# Fitting a nanobody to an acyl carrier protein

How can a binder cover an exposed hydrophobic patch while accommodating the charged and polar groups around it? This largely helical site, on an acyl carrier protein from Flavobacteriaceae, presents leucine, methionine and phenylalanine side chains alongside glutamate, lysine and glutamine. The binder is a 126-residue nanobody.

Target sequence: MDYIKKTIKDFFYEFIEDIELGDEEDYFESGIVNSLFAMQLVLFIEKTFKLQLTGEDLDIKKMNTINAVVELVNKKLEKVGQE

Starting nanobody: QVQLVESGGGPVEAGGSLRLSCAASGRTSRIIALAWFRQAPGKEREFLSVLLLRLDLISIADSVKGRFTMSRDPAKITVYLQMNGLKPEDTAVYYCAAKRDYRGYDLEDPRNYDDWGQGTQVTVSS

Computed backbone of the complex, before any changes:
């Protein structure tokens, strides 16, 4: 399991005990994740990966699954390296 | 060093409304989040709502969703808690809190907030 994905999944499972969340499962539709958790996830990503997310990054369709979040982080890290 | 001053509390009849204000001053540029908590006698502080300032995101606790709303003044670091349909069980001291660092990610945990106001008393009579 890739480092970024493992890091993100570890954060999710601090809040979701005894429930397996698929990497492509829409966690807003399942009710597993609410707006408060999403805010906490944003703070975690920014601190852990030393990124600054924007309103454009917070599109629910781009952050509704574990794989989507991983891709967002990968793309943001790519940009930081080029800047 | 952020100073927080709550206002707008007081006595109110059940079913009534109040609007609380929290004015932030000092080194406000370092504030990541502003939150409302309350503490009823003999109980622990209860999370009510939080605003992430930079992204302008608000979340309200499920226990008061539909009755309480949080908002901000776009011109200054002032946040509001609009409380409607008040009940005697809403009687508590209401606190504003500021988060200035990333020490913890649990926004419902009062231990993750750095600065606190003195609180404002809300008393709801039947």
């Amino acid at each position: 399991m890739d480092y970024i994905k493992k890091t993100i999944k570890d954060f999710f499972y601090e809040f979701i005990e005894d429930i397996e969340l698929g990497d492509e499962e829409d966690y807003f539709e399942s009710g597993i994740v609410n707006s408060l958790f999403a805010m906490q996830l944003v703070l975690f990503i920014e601190k852990t990966f030393k990124l600054q997310l924007t309103g454009e990054d917070l599109d629910i369709k781009k952050m509704n699954t574990i794989n989507a979040v991983v891709e967002l982080v990968n793309k943001k890290l790519e940009k930081v390296g080029q800047e | 060093q952020v100073q927080l001053v709550e206002s707008g509390g007081g006595p109110v009849e059940a079913g009534g409304s109040l609007r609380l204000s929290c004015a932030a001053s000092g080194r406000t540029s370092r504030i990541i989040a502003l939150a409302w908590f309350r503490q009823a006698p003999g109980k622990e502080r209860e999370f009510l709502s939080v605003l992430l300032l930079r992204l302008d995101l608000i979340s309200i606790a499920d226990s008061v969703k539909g009755r309480f709303t949080m908002s901000r003044d776009p011109a200054k670091i002032t946040v509001y808690l609009q409380m409607n349909g008040l009940k005697p069980e809403d009687t508590a001291v209401y606190y504003c809190a500021a988060k200035r660092d990333y020490r913890g990610y649990d926004l419902e945990d009062p231990r993750n907030y750095d600065d606190w106001g003195q609180g404002t008393q809300v008393t709801v009579s039947s």

All structures and outcomes here are model predictions, untested by experiment. Each step mutates the current lead, the best design so far, and is judged against it. Numbering is sequential along each chain rather than by an antibody scheme. Residues belong to the binder unless marked as the target's.

## Step 1: p.Leu55Glu/p.Ile58Val/p.Leu107Phe

In CDR2, Leu55 rests on target Thr54 and Leu58, and Ile58 grazes target Met39. CDR3's Leu107 covers target Leu36, Met39, Gln40 and Leu43, and its backbone hydrogen-bonds to that glutamine. True or false: this variant would outperform the starting design in predicted binding.

Prediction: False, it would underperform. Glu55 meets target Val42, Glu46 and Leu58, bringing like charges together, while Val58 still grazes the methionine. Phe107 keeps the packing, but the backbone bond to target Gln40 passes to Tyr105. No single cause stands out.

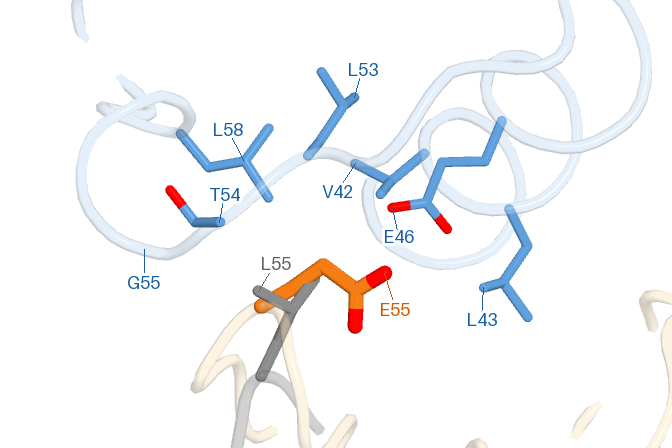
p.Leu55Glu near target Val42, Glu46 and Leu58, with the old side chain gray, the new one orange and target residues blue. The close-ups each come from a single predicted structure, whose polar contacts are dashed; the text counts only contacts that most of the models share.

## Step 2: p.Leu55Glu/p.Asp106Asn

Leu55 lies against target Thr54 and Leu58, while CDR3's Asp106 brushes target Gln40. Is this pair expected to raise affinity?

Prediction: Yes, affinity improves, and both mutations are carried forward. Glu55 sits against target Glu46, which loses its hydrogen bond from Tyr102. Asn106 lightly touches target Phe15 and Gln40. Ile32 gains target Leu43, while Val50 leaves target Met39. Neighboring acids hardly explain a gain, so removing charge near the phenylalanine may be what helps.

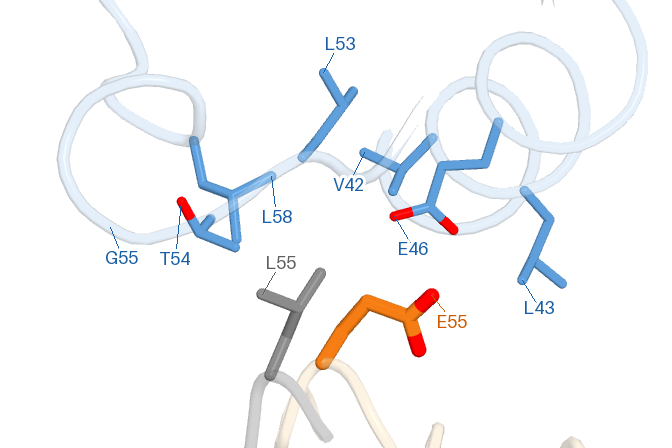
p.Leu55Glu with target Glu46, Thr54 and Leu58.

## Step 3: p.Leu52Ile/p.Leu57Ile/p.Ile58Arg

In CDR2, Leu52 covers target Met39 and Leu43, Leu57 covers target Met39 and Leu58, and Ile58 skims the same methionine. What happens to predicted affinity?

Prediction: It falls sharply, and no reliable complex emerges. Isoleucine branches nearer the backbone than leucine and may fit poorly around the methionine, although the new arginine could also contribute.

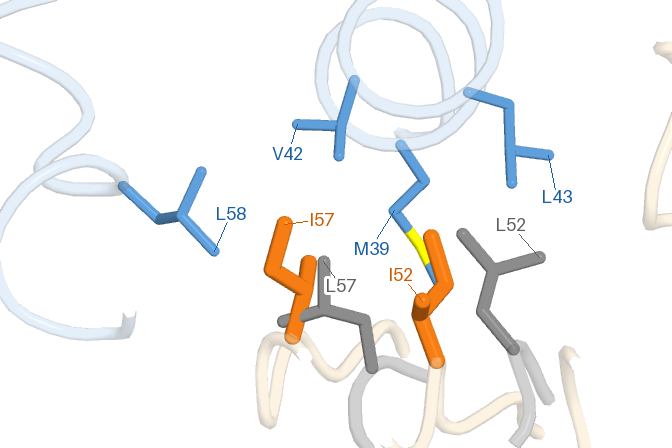
p.Leu57Ile and p.Leu52Ile with target Met39, Val42, Leu43 and Leu58.

## Step 4: p.Arg54Asp/p.Ile58Thr

CDR2's Arg54 forms a salt bridge with target Glu46 and leans on target Gln52. Ile58 has only slight contact with target Met39. Would ordering this variant be expected to give you a better binder?

Prediction: No, a worse one. Asp54 scarcely reaches the glutamine, Thr58 remains marginal, and Val50 regains target Met39. Trading the salt bridge for another acid in an acidic neighborhood is the likely cost.

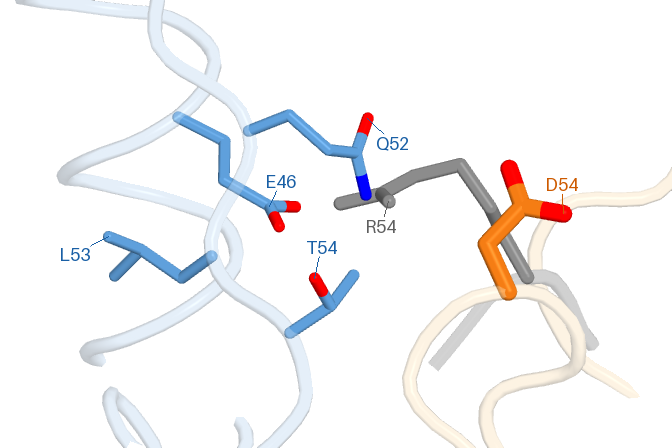
p.Arg54Asp with target Glu46, Gln52 and Leu53.

## Step 5: p.Ile32Val/p.Arg54Gly/p.Leu107Ile

CDR1's Ile32 touches target Leu43, Arg54 pairs with target Glu46, and Leu107 lies across target Leu36, Gln40 and Leu43. Will the modelled binder engage the target more strongly?

Prediction: No, far less strongly, with no dependable binding pose. Glycine cannot form the salt bridge, and the other mutations shorten or reshape hydrophobic side chains, so the damage may be shared.

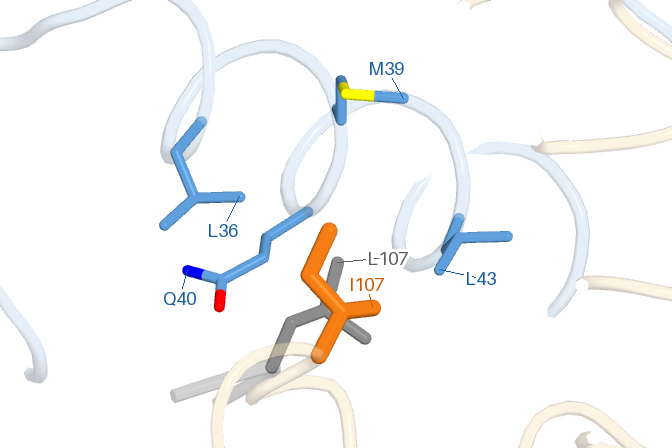
p.Leu107Ile with target Leu36, Met39, Gln40 and Leu43.

## Step 6: p.Arg54Ser/p.Ser59Asp

Arg54 contacts target Glu46 and Gln52. CDR2's Ser59 hydrogen-bonds to target Ser35 and adjoins target Leu36 and Met39. True or false: this variant would beat the current lead in predicted binding.

Prediction: False, it would do much worse. Ser54 loses the salt bridge, while Asp59 keeps serine's contacts. Val50 regains target Met39 and Tyr102 its bond to target Glu46, but Ile32 leaves target Leu43. Placing a carboxylate against hydrophobic groups probably compounds the loss of arginine.

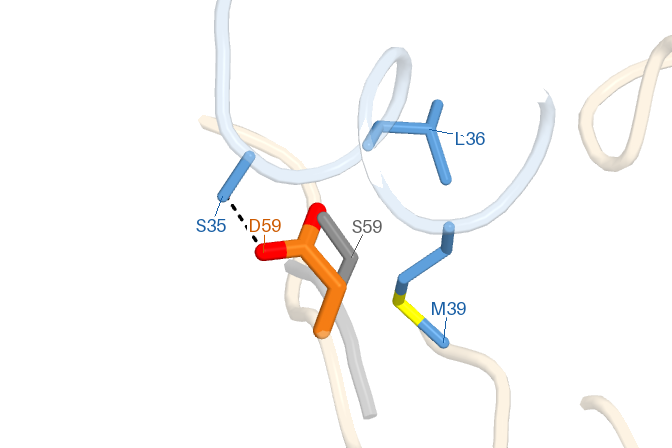
p.Ser59Asp with target Ser35, Leu36 and Met39.

## Step 7: p.Leu52Glu/p.Glu55Lys/p.Leu57Phe

Leu52 and Leu57 flank target Met39, and Glu55 abuts target Glu46. Is this a gain-of-affinity combination in the model?

Prediction: No, it greatly reduces affinity, and the binder's placement becomes uncertain. Lys55 could in principle complement the target's acid, but burying Glu52 or accommodating a rigid Phe57 may cost more.

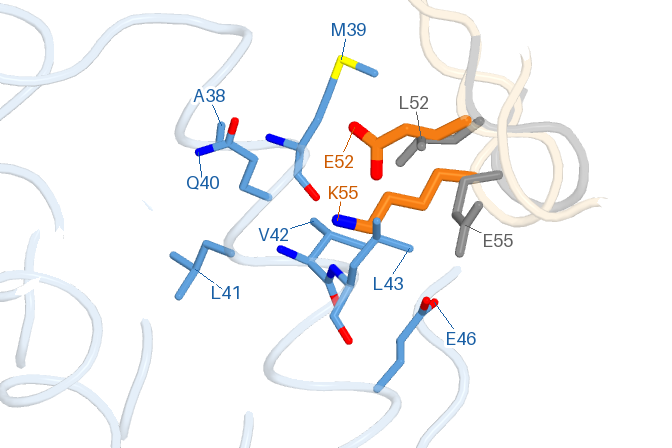
p.Glu55Lys and p.Leu52Glu, superimposed on the earlier pose, with target Met39, Leu43 and Glu46.

## Step 8: p.Leu57Met/p.Leu107Phe

Leu57 contacts target Met39 and Leu58, while Leu107 contacts target Leu36, Gln40 and Leu43. How does computed affinity respond?

Prediction: It rises, and this variant becomes the current lead. Met57 settles on target Met39 and Val42. Phe107 adds target Met39 and, unlike in step 1, keeps its backbone bond to target Gln40. Leu52 loses target Leu43. A flexible chain and a broad ring plausibly cover the patch better, though their contributions are not separated.

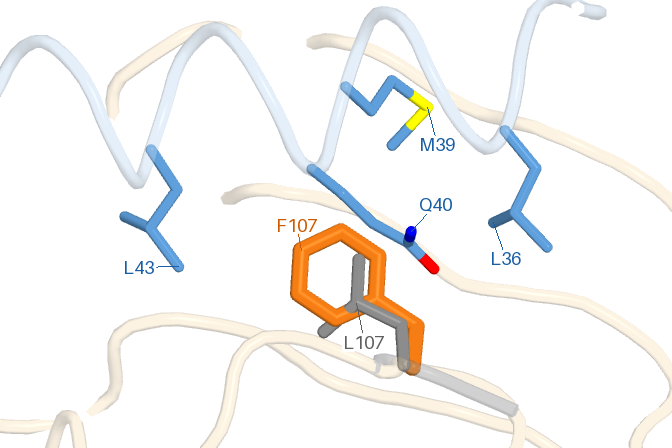
p.Leu107Phe with target Leu36, Met39, Gln40 and Leu43.

## Step 9: p.Ser59Val/p.Glu108Lys

Ser59 hydrogen-bonds to target Ser35, and both it and CDR3's Glu108 touch target Leu36. Should you expect a better binder if you order this pair?

Prediction: No, a much worse binder, without a trustworthy pose. Valine replaces a small hydroxyl-bearing side chain with a branched one, and lysine reverses a charge. Either might disturb packing around the leucine.

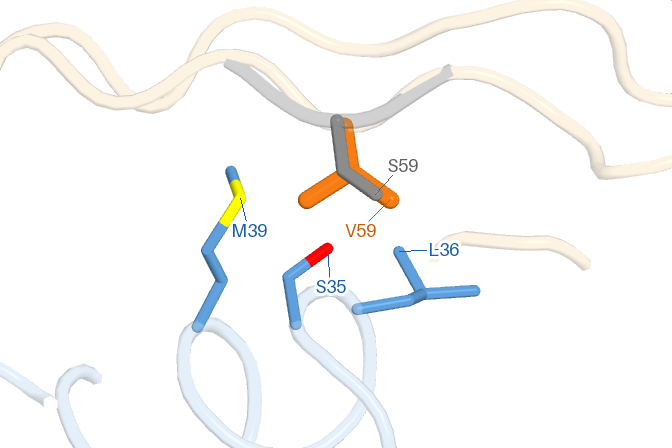
p.Ser59Val, superimposed on the earlier pose, with target Ser35, Leu36 and Met39.

## Step 10: p.Ile58Val/p.Asp101Asn

Ile58 just reaches target Met39, and CDR3's Asp101 has no persistent target contact. Will these mutations strengthen predicted engagement?

Prediction: No, it is about as strong, so the current lead stays. Val58 still grazes the methionine and Asn101 remains uninvolved. Conservative changes at such peripheral positions apparently matter little.

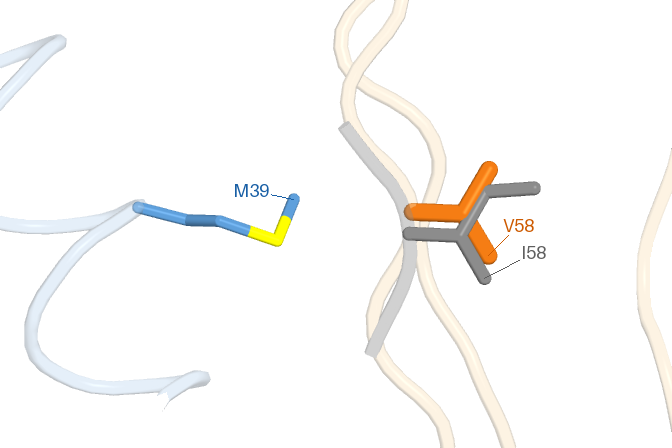
p.Ile58Val with target Met39.

## Step 11: p.Leu52Pro/p.Met57Lys

Leu52 and Met57 both press on target Met39, and Met57 also reaches target Val42. True or false: this variant is computed to bind better than the current lead.

Prediction: False, it does far worse and finds no convincing pose. Proline may distort CDR2, while lysine resembles methionine in shape but brings charge to a nonpolar surface.

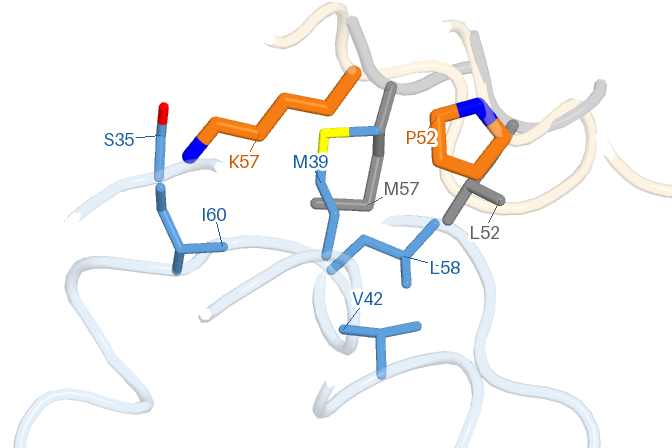
p.Met57Lys and p.Leu52Pro, superimposed on the earlier pose, with target Met39, Val42 and Leu58.

## Step 12: p.Met57Val/p.Ser59Lys

Met57 spans target Met39 and Val42, and Ser59 nestles beside target Ser35, Leu36 and Met39. Is this pair predicted to gain affinity?

Prediction: No, affinity drops steeply, and the complex cannot be modelled reliably. Valine may lack the reach needed at 57, and lysine may be too large and charged for 59.

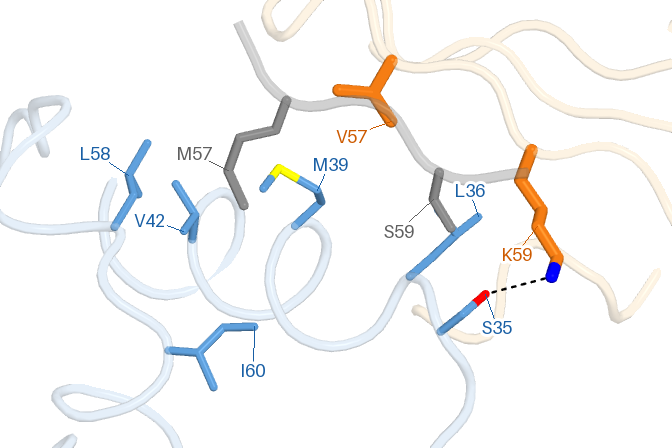
p.Ser59Lys and p.Met57Val with target Ser35, Leu36, Met39 and Val42.

## Step 13: p.Glu55Val/p.Met57Glu/p.Ile58Trp

Glu55 now touches target Glu46 and Leu58, Met57 covers target Met39 and Val42, and Ile58 brushes that methionine. What happens to modelled affinity?

Prediction: It falls substantially. Val55 meets target Thr54 and Leu58, Glu57 touches only that leucine, and Trp58 stays marginal. Leu52 and Lys99 gain packing, while Ser59 and Asn106 lose some. Uncovering the hydrophobic surface under Met57 probably outweighs any relief from separating the acids.

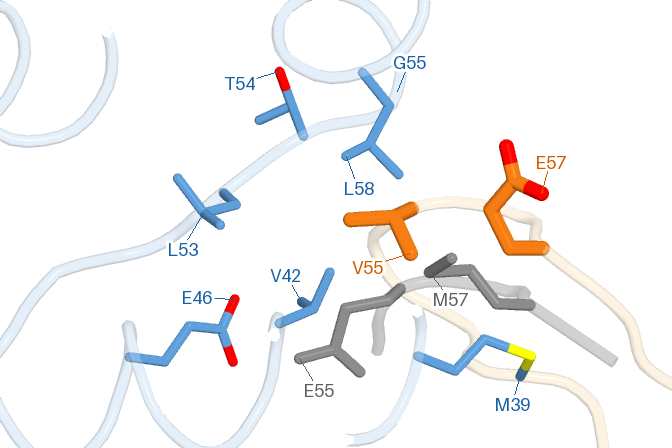
p.Glu55Val and p.Met57Glu with target Met39, Val42, Glu46 and Leu58.

## Step 14: p.Ser29Asp/p.Asp56Gly/p.Asp101Asn

Ser29 in CDR1, Asp56 in CDR2 and Asp101 in CDR3 all lack stable target contacts. Would ordering this variant get you a better predicted binder?

Prediction: Yes, and all three mutations are kept. None of the new residues holds a steady contact either, and Ser59 loses its hydrogen bond to target Ser35, so the contacts do not explain the gain. Glycine might ease the CDR2 turn, but that is conjecture.

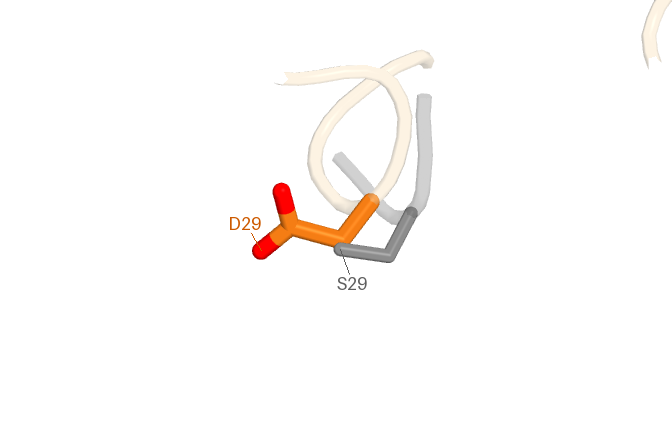
p.Ser29Asp, with no target residue near enough to draw.

## Step 15: p.Lys99Arg/p.Asn106Asp

In CDR3, Lys99 skims target Leu43 and Asn106 rests on target Phe15. Is the binder now expected to engage more strongly?

Prediction: No, much less strongly. Arg99 makes no lasting contact, and Asp106 only brushes target Gln40. CDR2 gains some packing, but Glu55, Tyr102 and Phe107 lose target Leu58, Leu43 and Leu36, respectively. As in step 2, a neutral residue seems preferable at 106, although Arg99 may share responsibility.

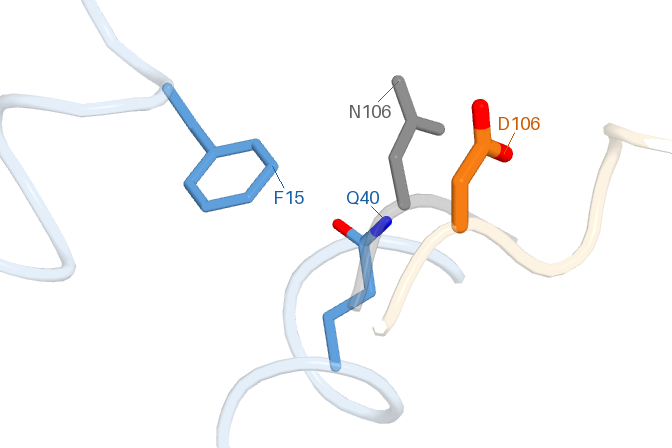
p.Asn106Asp with target Phe15 and Gln40.

## Step 16: p.Asn106Tyr/p.Glu108Gln

Asn106 lies against target Phe15, and Glu108 against target Leu36. True or false: this variant would surpass the current lead in modelled binding.

Prediction: False, it would fall short. Tyr106 and Gln108 keep those contacts, Val50 regains target Met39, and Ser59 recovers its hydrogen bond. These contacts offer no explanation for the decline.

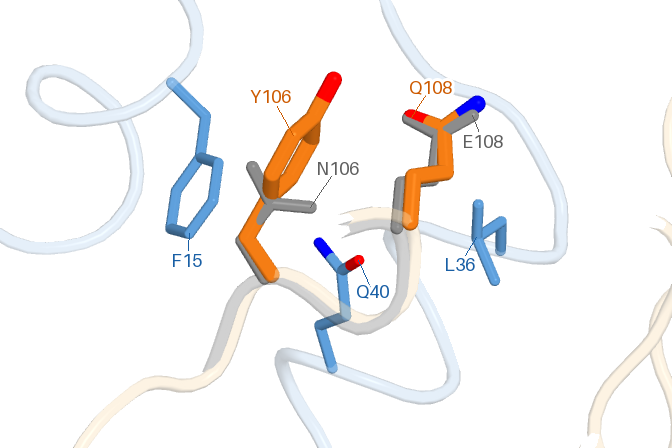
p.Asn106Tyr and p.Glu108Gln with target Phe15, Leu36 and Gln40.

## Step 17: p.Met57Ile/p.Phe107Tyr

Met57 covers target Met39 and Val42, while Phe107 spans target Leu36, Met39, Gln40 and Leu43. Do these mutations increase computed affinity?

Prediction: No, they reduce it severely, leaving no credible pose. Isoleucine again branches close to the backbone at 57, and tyrosine may push a hydroxyl into nonpolar surroundings. Either could be responsible.

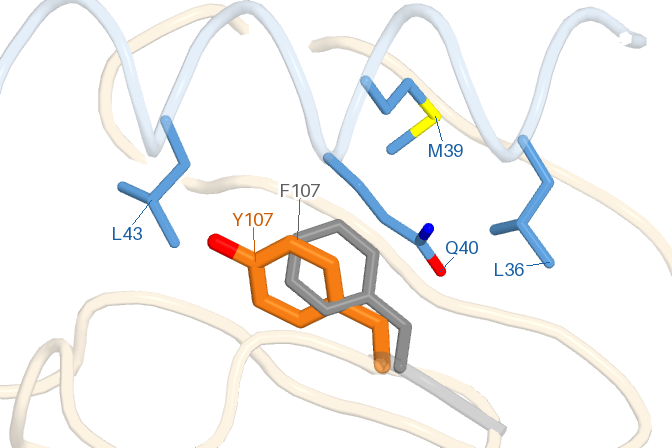
p.Phe107Tyr, superimposed on the earlier pose, with target Leu36, Met39, Gln40 and Leu43.

## Step 18: p.Ile32Tyr/p.Asn106Gly

Ile32 contacts target Leu43, and Asn106 contacts target Phe15. What becomes of predicted affinity?

Prediction: It falls a long way. Neither new residue holds onto the target. Despite extra CDR2 packing, Tyr105 loses target Phe11 and Phe107 loses its backbone bond to target Gln40. Glycine may loosen CDR3, or the bulky Tyr32 may displace it.

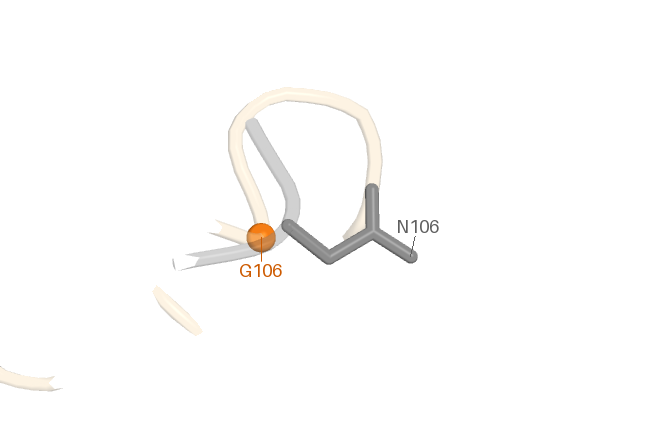
p.Asn106Gly, with the earlier binder superimposed on the new pose and no target residue near enough to draw.

## Step 19: p.Leu52Gln/p.Lys99Gln/p.Tyr102Phe

Leu52 sits on target Met39, Lys99 grazes target Leu43, and CDR3's Tyr102 lies along target Leu43 and Lys47. Would you expect a better binder from ordering this variant?

Prediction: No, a far worse one, whose position on the target is unresolved. A polar amide against the methionine is a plausible cause, though the CDR3 mutations may contribute.

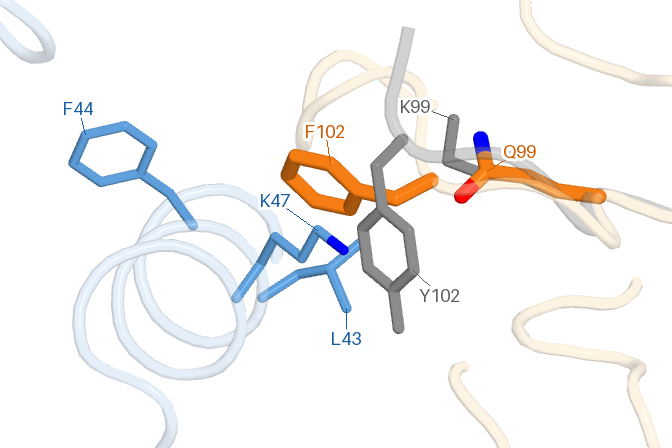
p.Tyr102Phe and p.Lys99Gln, superimposed on the earlier pose, with target Leu43, Phe44 and Lys47.

## The final design

The best design comes from step 14 and carries p.Ser29Asp/p.Leu55Glu/p.Asp56Gly/p.Leu57Met/p.Asp101Asn/p.Asp106Asn/p.Leu107Phe. It is predicted to bind far better than the starting nanobody, with a confidently modelled interface.

Final sequence: QVQLVESGGGPVEAGGSLRLSCAASGRTDRIIALAWFRQAPGKEREFLSVLLLREGMISIADSVKGRFTMSRDPAKITVYLQMNGLKPEDTAVYYCAAKRNYRGYNFEDPRNYDDWGQGTQVTVSS

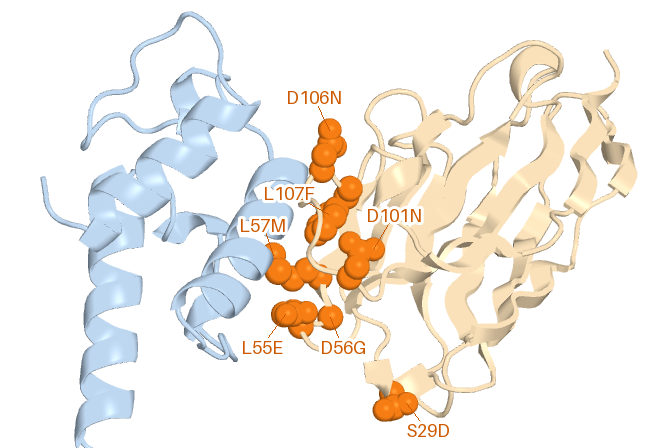
The final complex, with the target pale blue, the binder pale orange and side chains that differ from the start as orange spheres.

## What this target wants

The predictions favor hydrophobic coverage of target Leu36, Met39, Val42 and Leu43. Leu52, Met57 and Phe107 supply the center, supported by Ile32 and framework Phe47. Aromatic Tyr102 and Tyr105 extend the interface toward target Lys47, Phe11 and Phe44, while the backbone at 107 hydrogen-bonds to target Gln40.

At the rim, the predictions favor a long, positive Arg54 paired with target Glu46, a small Ser59 and a neutral Asn106 beside target Phe15. Glu55 is tolerated despite the neighboring acid, and position 58 contributes little contact.

Because mutations came in groups, individual preferences remain inferences. The models suggest avoiding loss of Arg54, replacement of Leu52, charged or beta-branched residues at 57, and larger or charged residues at 59. At 107 they favor phenylalanine or leucine, whereas variants containing isoleucine or tyrosine there fare poorly.